# Antibody Fv mutations against a cyanobacterial ArsR family transcriptional regulator

Target (residues unprefixed): MPSSNLSGMLTCFRALSDPIRLNVINLLQEKEMCVGDICLALKIAQPKLSFHLRVLRESGLLQTRQEGRWIYYRLNPLQFQALIESLAQSASD

Starting Fv (heavy H: and light L:, each numbered sequentially): VH: EVQLQQSGPELVKPGASVKMSCKASGYTFTSDAIHWVKQKPGQGLEWIGFIRPKKGETKYNEKFKGKATLTSDKSSSTAYMELSSLTSKDSAVYYCARGLGGTDAFGYWGQGTTLTVSS VL: DVLMTQTPLSLPVSLGDQASISCRSSQSLVNDLGNTYLEWYLQKPGQSPKLLIYKVSNRFSGVPDRFSGSGSGTDFTLKISRVEAEDLGVYYCFQGTAFPPTFGGGTKLEIK

This is the structural model for those sequences.
Amino acid sequence: MPSSNLSGMLTCFRALSDPIRLNVINLLQEKEMCVGDICLALKIAQPKLSFHLRVLRESGLLQTRQEGRWIYYRLNPLQFQALIESLAQSASD
Amino acid sequence: EVQLQQSGPELVKPGASVKMSCKASGYTFTSDAIHWVKQKPGQGLEWIGFIRPKKGETKYNEKFKGKATLTSDKSSSTAYMELSSLTSKDSAVYYCARGLGGTDAFGYWGQGTTLTVSS
Amino acid sequence: DVLMTQTPLSLPVSLGDQASISCRSSQSLVNDLGNTYLEWYLQKPGQSPKLLIYKVSNRFSGVPDRFSGSGSGTDFTLKISRVEAEDLGVYYCFQGTAFPPTFGGGTKLEIK
Repeated sequence: MPSSNLSGMLTCFRALSDPIRLNVINLLQEKEMCVGDICLALKIAQPKLSFHLRVLRESGLLQTRQEGRWIYYRLNPLQFQALIESLAQSASD
Repeated sequence: EVQLQQSGPELVKPGASVKMSCKASGYTFTSDAIHWVKQKPGQGLEWIGFIRPKKGETKYNEKFKGKATLTSDKSSSTAYMELSSLTSKDSAVYYCARGLGGTDAFGYWGQGTTLTVSS
Repeated sequence: DVLMTQTPLSLPVSLGDQASISCRSSQSLVNDLGNTYLEWYLQKPGQSPKLLIYKVSNRFSGVPDRFSGSGSGTDFTLKISRVEAEDLGVYYCFQGTAFPPTFGGGTKLEIK
């Protein structure tokens, strides 16, 4: 159990260790977005962005919803809350 | 029977705007997106964008941002496209199409609206 | 934008012939979830386009079984096993995987 939580947390931190992926996280703060929307906002080619979205999704930091052929990405608040709590413990007295 | 009935032909002068309609029947209007497609004479097809009538979500081909505005009216089951600042390059046949649930393939098309922009 | 290249541009046939139309995309049409949104449309003279095939190989309702679609990745083919007069017109391939969705330039199927 602790090693499972630690492995999942490590995957999340690795997923966050990239400037493109951090920009994606910031962009999704207000609403879900599809790949095309994110490409336009970040001025990144779709194949490159799709790689980064896969890394974030597989880490559990992003969730997906499909409508028709469109995939919408959003932040996973539970996963972010777990990371916040972990970091907060390190910062406390 | 699913039908998409488009408004009639338009002849307009450069600089004007036009708003064309696409009235849907035979299915639940809010269940699927309405897509718009441009066809210039002797040329292929270009995707303009879609509207999802349920919540009014729109997406546009970047080429048509600022040119096309998509709206819908759930009470009349009608989608609209407004084209602004018209030039001769906007002369074309414009189609609406229903995107099938699950795939968004254009399973049903309107008959097309011919727009002629002439000085 | 994803470029969709159709060959040939014009395909003269005799009725009853087999016809084959190629469509190639400038990038893979497999999306993040493994789906491929490649479609074929027929536009007969004076008519709206009509859907024939979706997701590479699925015939739309009412489309005769002489139409078949195949392919993967970047290479796709529409085959008509026995061309009939009602099949004449312009065929378009279409990709809905990448944004924006794009059409091929068309292939005109016509009588020799």

All structures and outcomes here come from computation, not from experiment.

## L:E39W and L:F94D

L:Glu39 forms a salt bridge with the target's Arg69, and L:Phe94 packs against it. How does this variant compare with the starting design, our first incumbent?

Prediction: It probably underperforms. No reliable pose emerges. Tryptophan removes a charge partner of Arg69, and the new aspartate may not compensate.

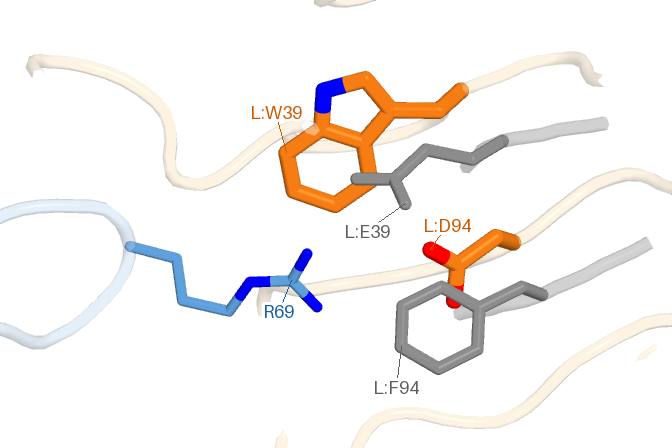
L:E39W and L:F94D beside Arg69, with old side chains gray, new ones orange and target residues blue. Only one of the repeated predictions is pictured each time, with dashes for its possible hydrogen bonds; a bond that most other predictions lack is treated as absent in the text.

## H:R52D and L:L33I

H:Arg52 pairs with Glu67 and hydrogen-bonds to Tyr72, while L:Leu33 rests on Ile71. Does this variant improve binding?

Prediction: No, it is a regression. The pose is uncertain, but aspartate facing Glu67 could turn attraction into repulsion.

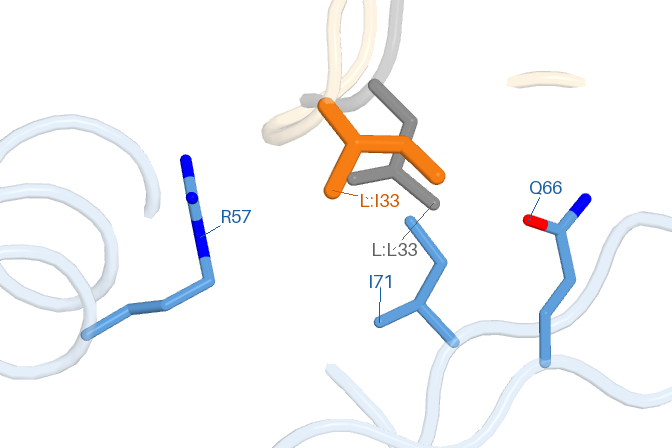
L:L33I with Arg57, Gln66 and Ile71.

## H:R52D and H:K59V

H:Arg52 pairs with Glu67, and H:Lys59 bridges to Asp37 while touching Cys34 and Trp70. If both change, does binding go down?

Prediction: Yes, it drops. The model settles on no dependable pose, plausibly because both target acids lose their positive partners.

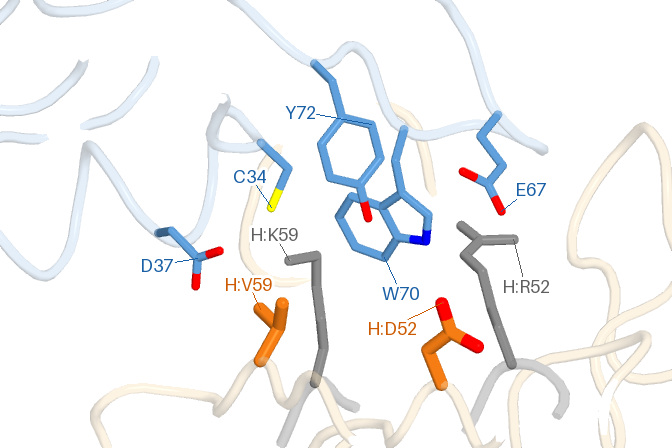
H:R52D and H:K59V with Cys34, Asp37, Glu67, Trp70 and Tyr72.

## H:K55S, L:Q27M and L:Y37E

H:Lys55 has no lasting target contact, L:Gln27 grazes Pro47, and L:Tyr37 hydrogen-bonds to Gln66 and lies against Arg69. Is this combination neutral?

Prediction: No, it is beneficial, and becomes the incumbent. L:Met27 packs on Pro47, L:Glu37 forms a salt bridge with Arg69, and H:Ser55 stays clear of the target. The added packing and charge pairing may outweigh lost hydrogen bonds to Gln66 and Arg69, though no mutation is tested alone.

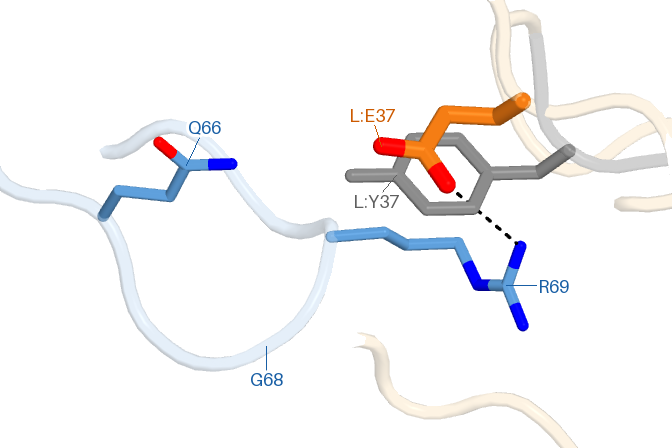
L:Y37E with Gln66, Gly68 and Arg69.

## H:D104E, L:E39M and L:F99T

H:Asp104 and L:Glu39 both pair with Arg69. L:Phe99 covers Gly36 and Trp70, and its backbone bonds to Gln46. How does this variant fare against the incumbent?

Prediction: It probably underperforms by a wide margin. No credible pose results. Lengthening one acid, removing another and losing an aromatic ring could each disturb the hold on Arg69 and Trp70.

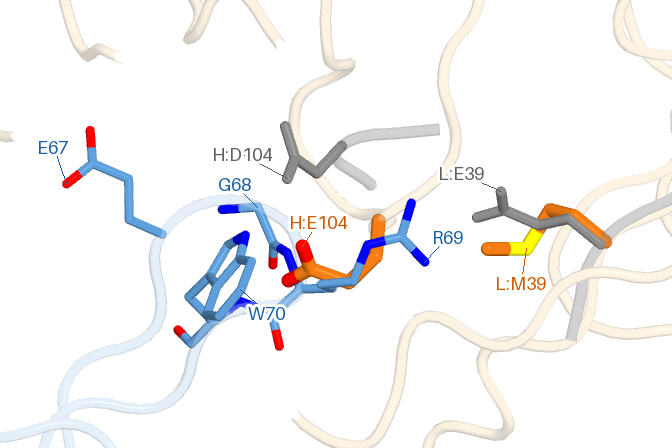
H:D104E and L:E39M laid onto the earlier design's pose, with Glu67, Gly68, Arg69 and Trp70.

## H:R52L and L:F99N

H:Arg52 engages Glu67 and Tyr72, while L:Phe99 sits against Gly36 and Trp70. Is this variant an improvement?

Prediction: No, it is a large regression. H:Leu52 still touches Glu67 but loses the salt bridge and the Tyr72 hydrogen bond, and L:Glu37 loses its bridge to Arg69. L:Asn99 keeps the old contacts, though its small polar side chain probably covers Trp70 less well.

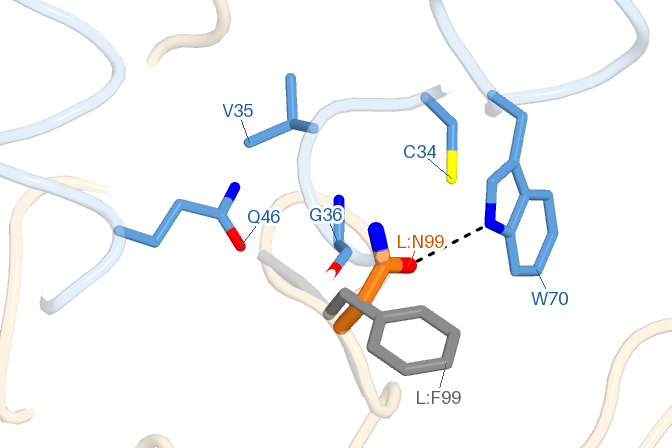
L:F99N with Cys34, Val35, Gly36, Gln46 and Trp70.

## L:N35Q and L:F94E

L:Asn35 only brushes Gln66, and L:Phe94 lies against Arg69. Do these mutations weaken binding?

Prediction: Yes, it falls. L:Gln35 gains a hydrogen bond to Gln66 and L:Glu94 a salt bridge to Arg69, but L:Glu37 loses its own bridge. The acids may be competing for an arginine that already has enough partners.

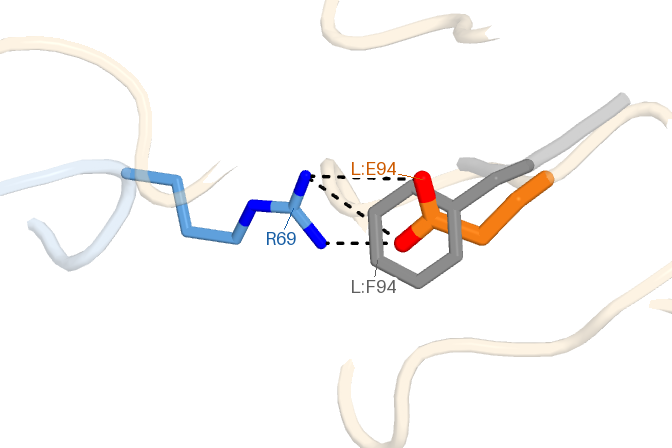
L:F94E beside Arg69.

## H:K59L and L:N31F

H:Lys59 pairs with Asp37 and touches Cys34 and Trp70, while L:Asn31 rests on Ile71. Is this change neutral for binding?

Prediction: Yes, roughly neutral, so the incumbent stays. H:Leu59 trades the salt bridge for packing across Cys34, Gly36, Asp37 and Trp70. L:Phe31 lies against Gln46 and Ser50. The added packing may offset the lost polar contacts.

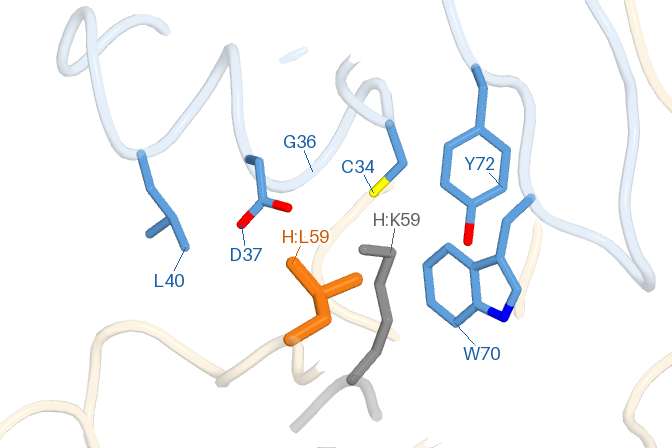
H:K59L with Cys34, Gly36, Asp37, Leu40, Trp70 and Tyr72.

## H:F50L and L:G96Y

H:Phe50 packs against Trp70, and L:Gly96 just reaches Arg69. How does this pair measure up to the incumbent?

Prediction: It probably falls far short. The pose is unresolved. Leucine offers Trp70 no aromatic face, and tyrosine may crowd Arg69.

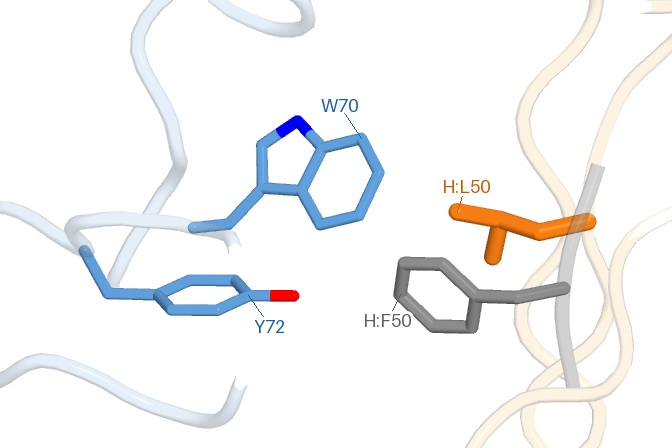
H:F50L with Trp70 and Tyr72.

## H:G102P and L:L33A

H:Gly102 skims Gly68, while L:Leu33 packs against Gln66 and Ile71. Does this variant bind better?

Prediction: Yes, it improves, and takes over as incumbent. H:Pro102 still only skims Gly68, and L:Ala33 makes lighter contact than leucine, so contacts do not explain the gain. Proline may stiffen the CDR-H3 loop.

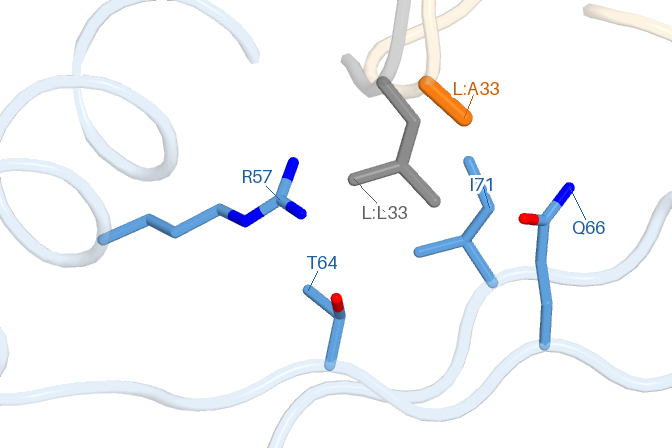
L:L33A with Arg57, Thr64, Gln66 and Ile71.

## H:P102E, L:G96E and L:F99L

H:Pro102 and L:Gly96 lightly touch Gly68 and Arg69 respectively, and L:Phe99 covers Gly36 and Trp70. With these mutations, does binding go down?

Prediction: Yes, it drops sharply. No trustworthy pose appears. Extra acids may overload the surroundings of Arg69, while Trp70 loses an aromatic neighbor.

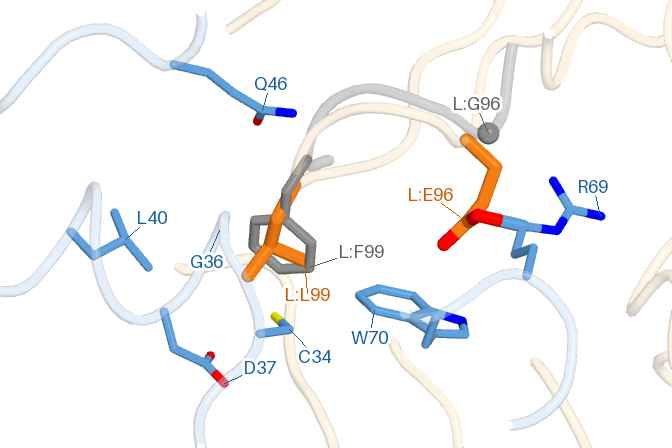
L:F99L and L:G96E with Cys34, Gly36, Asp37, Leu40, Gln46, Arg69 and Trp70.

## L:D32N and L:A98G

In the incumbent, L:Asp32 pairs with Arg57 and hydrogen-bonds to Tyr73, while L:Ala98 grazes Gln46. Are these mutations neutral?

Prediction: No, they are beneficial, and both carry forward. L:Asn32 gives up the salt bridge but hydrogen-bonds to Arg54, Tyr73 and the Ser50 backbone. An amide both donates and accepts hydrogen bonds, which may suit this site. L:Gly98 still only grazes Gln46, but its share of the gain is unknown.

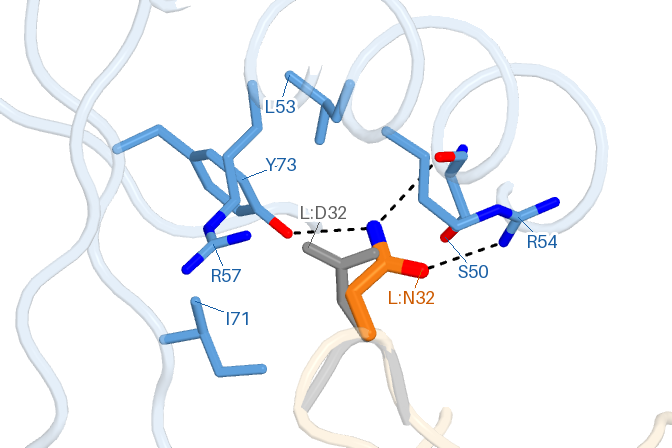
L:D32N with Ser50, Leu53, Arg54, Arg57, Ile71 and Tyr73.

## H:K59L and L:G96Y

H:Lys59 contacts Cys34, Asp37 and Trp70, and L:Gly96 sits at the edge of Arg69. How does this variant compare with the incumbent?

Prediction: It probably does much worse. No convincing pose is found. H:K59L was tolerated earlier, whereas both variants carrying L:G96Y fare badly, so the bulky tyrosine is the likelier cause.

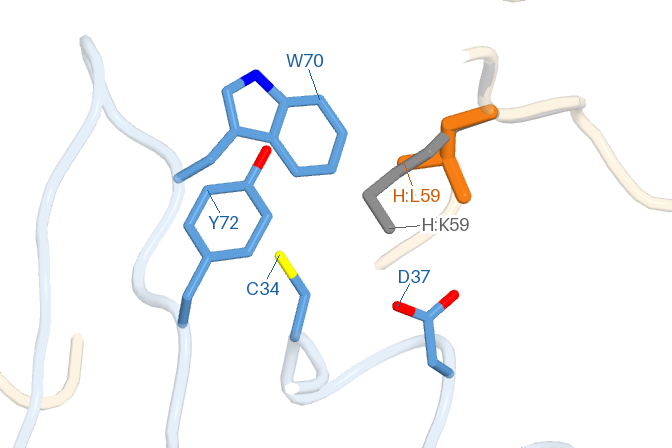
H:K59L laid onto the earlier design's pose, with Cys34, Asp37, Trp70 and Tyr72.

## H:R52N, L:N32R and L:F94W

H:Arg52 holds Glu67 and Tyr72, L:Asn32 bonds to Ser50, Arg54 and Tyr73, and L:Phe94 now just brushes Arg69. Does this combination improve binding?

Prediction: No, it is a severe regression. The pose is indeterminate. Glu67 loses its charge partner, the new arginine may repel Arg54, and tryptophan may be too large.

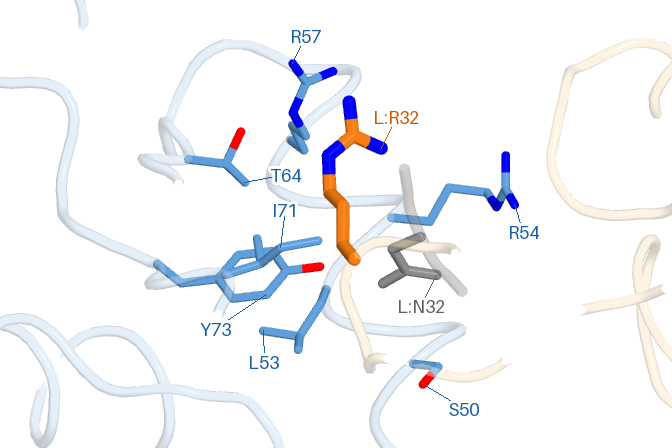
L:N32R with Ser50, Leu53, Arg54, Arg57, Thr64, Ile71 and Tyr73.

## H:E57T, H:A105S and L:M27Q

H:Glu57 packs and hydrogen-bonds with Tyr72, H:Ala105 grazes Arg69, and L:Met27 rests on Pro47. Does binding fall with these mutations?

Prediction: Yes, steeply. The model offers no firm pose. Threonine may be too short to reach Tyr72, and restoring glutamine probably sacrifices the Pro47 packing.

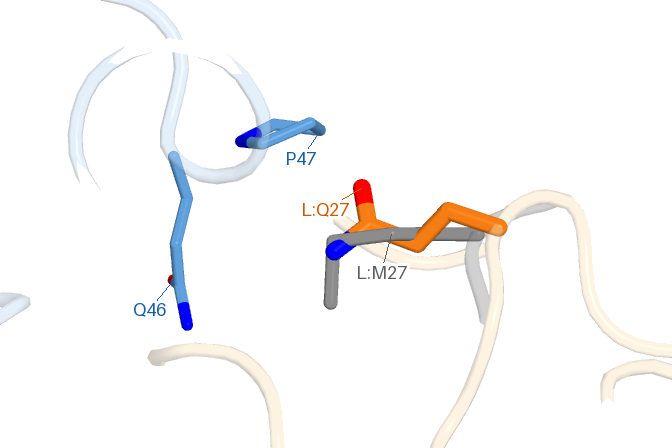
L:M27Q with Gln46 and Pro47.

## L:N31I and L:P101I

L:Asn31 lies against Ile71, and L:Pro101 against Trp70. Is this pair neutral?

Prediction: No, it is highly detrimental. L:Ile31 contacts Gln46 instead, and L:Ile101 still meets Trp70. However, L:Asn32 loses its bonds to Ser50 and Arg54, and H:Asp104 stops packing on Trp70, suggesting that the branched side chains shift the fit.

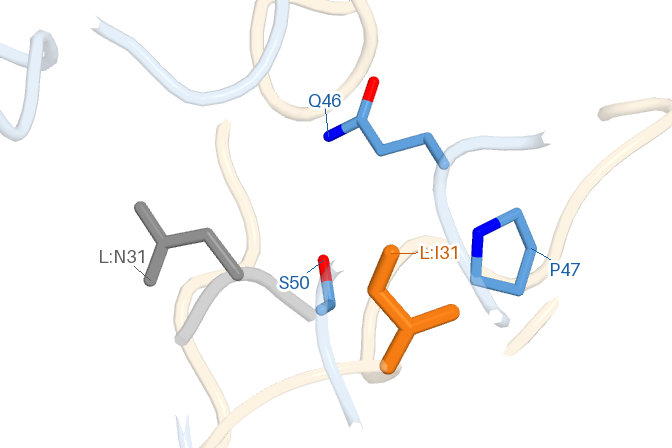
L:N31I with Gln46, Pro47 and Ser50, the old binder laid onto the new pose.

## H:D104N and L:A33S

H:Asp104 forms a salt bridge with Arg69 and a hydrogen bond with Trp70, while L:Ala33 now packs on Ile71. How does this variant stand against the incumbent?

Prediction: It probably underperforms badly. H:Asn104 bonds to the Gly68 backbone and still touches Arg69, but loses the salt bridge and the Trp70 bond. L:Ser33 only skims Ile71. The missing charge may matter most, though it is not tested alone.

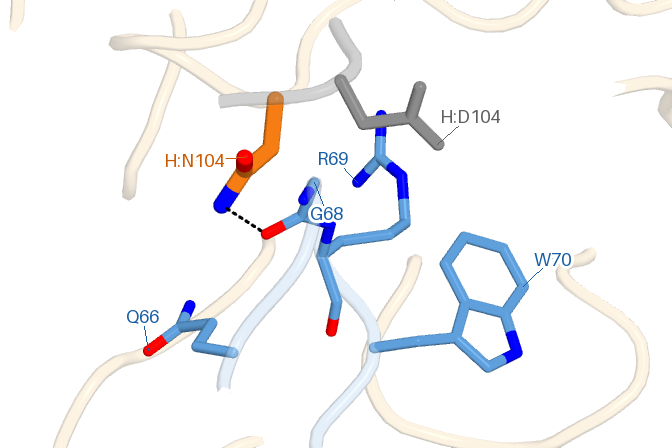
H:D104N with Gln66, Gly68, Arg69 and Trp70.

## The resulting design

The best design carries H:K55S, H:G102P, L:Q27M, L:D32N, L:L33A, L:Y37E and L:A98G. It is predicted to bind far better than the start, with a confidently modelled interface.

Final sequence: VH: EVQLQQSGPELVKPGASVKMSCKASGYTFTSDAIHWVKQKPGQGLEWIGFIRPKSGETKYNEKFKGKATLTSDKSSSTAYMELSSLTSKDSAVYYCARGLGPTDAFGYWGQGTTLTVSS VL: DVLMTQTPLSLPVSLGDQASISCRSSMSLVNNAGNTELEWYLQKPGQSPKLLIYKVSNRFSGVPDRFSGSGSGTDFTLKISRVEAEDLGVYYCFQGTGFPPTFGGGTKLEIK

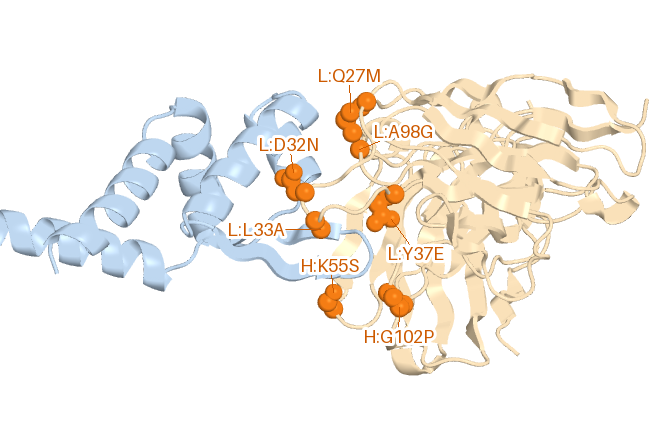
The whole final complex, with the target pale blue, the binder pale orange and side chains that differ from the start as orange spheres.

## What this target wants

The predictions favor a close fit around the target's Arg69 and Trp70, although every variant combines mutations, so individual preferences remain inferences. Arg69 suits acids at H:Asp104, L:Glu37 and L:Glu39. Trp70 suits the rings of H:Trp47, H:Phe50, L:Phe99 and L:Pro101.

Nearby, the models favor positive H:Arg52 opposite Glu67 and the hydrogen bond from H:Glu57 to Tyr72. H:Lys59 pairs with Asp37, although leucine can be tolerated there. In CDR-L1, they favor nonpolar L:Met27 on Pro47, L:Asn31 and small L:Ala33 on Ile71, and the neutral amide of L:Asn32 among Ser50, Arg54 and Tyr73.

They argue against replacing H:Arg52, enlarging L:Gly96, giving up the rings around Trp70, and either removing acids from Arg69 or adding more at L:Phe94 or L:Gly96.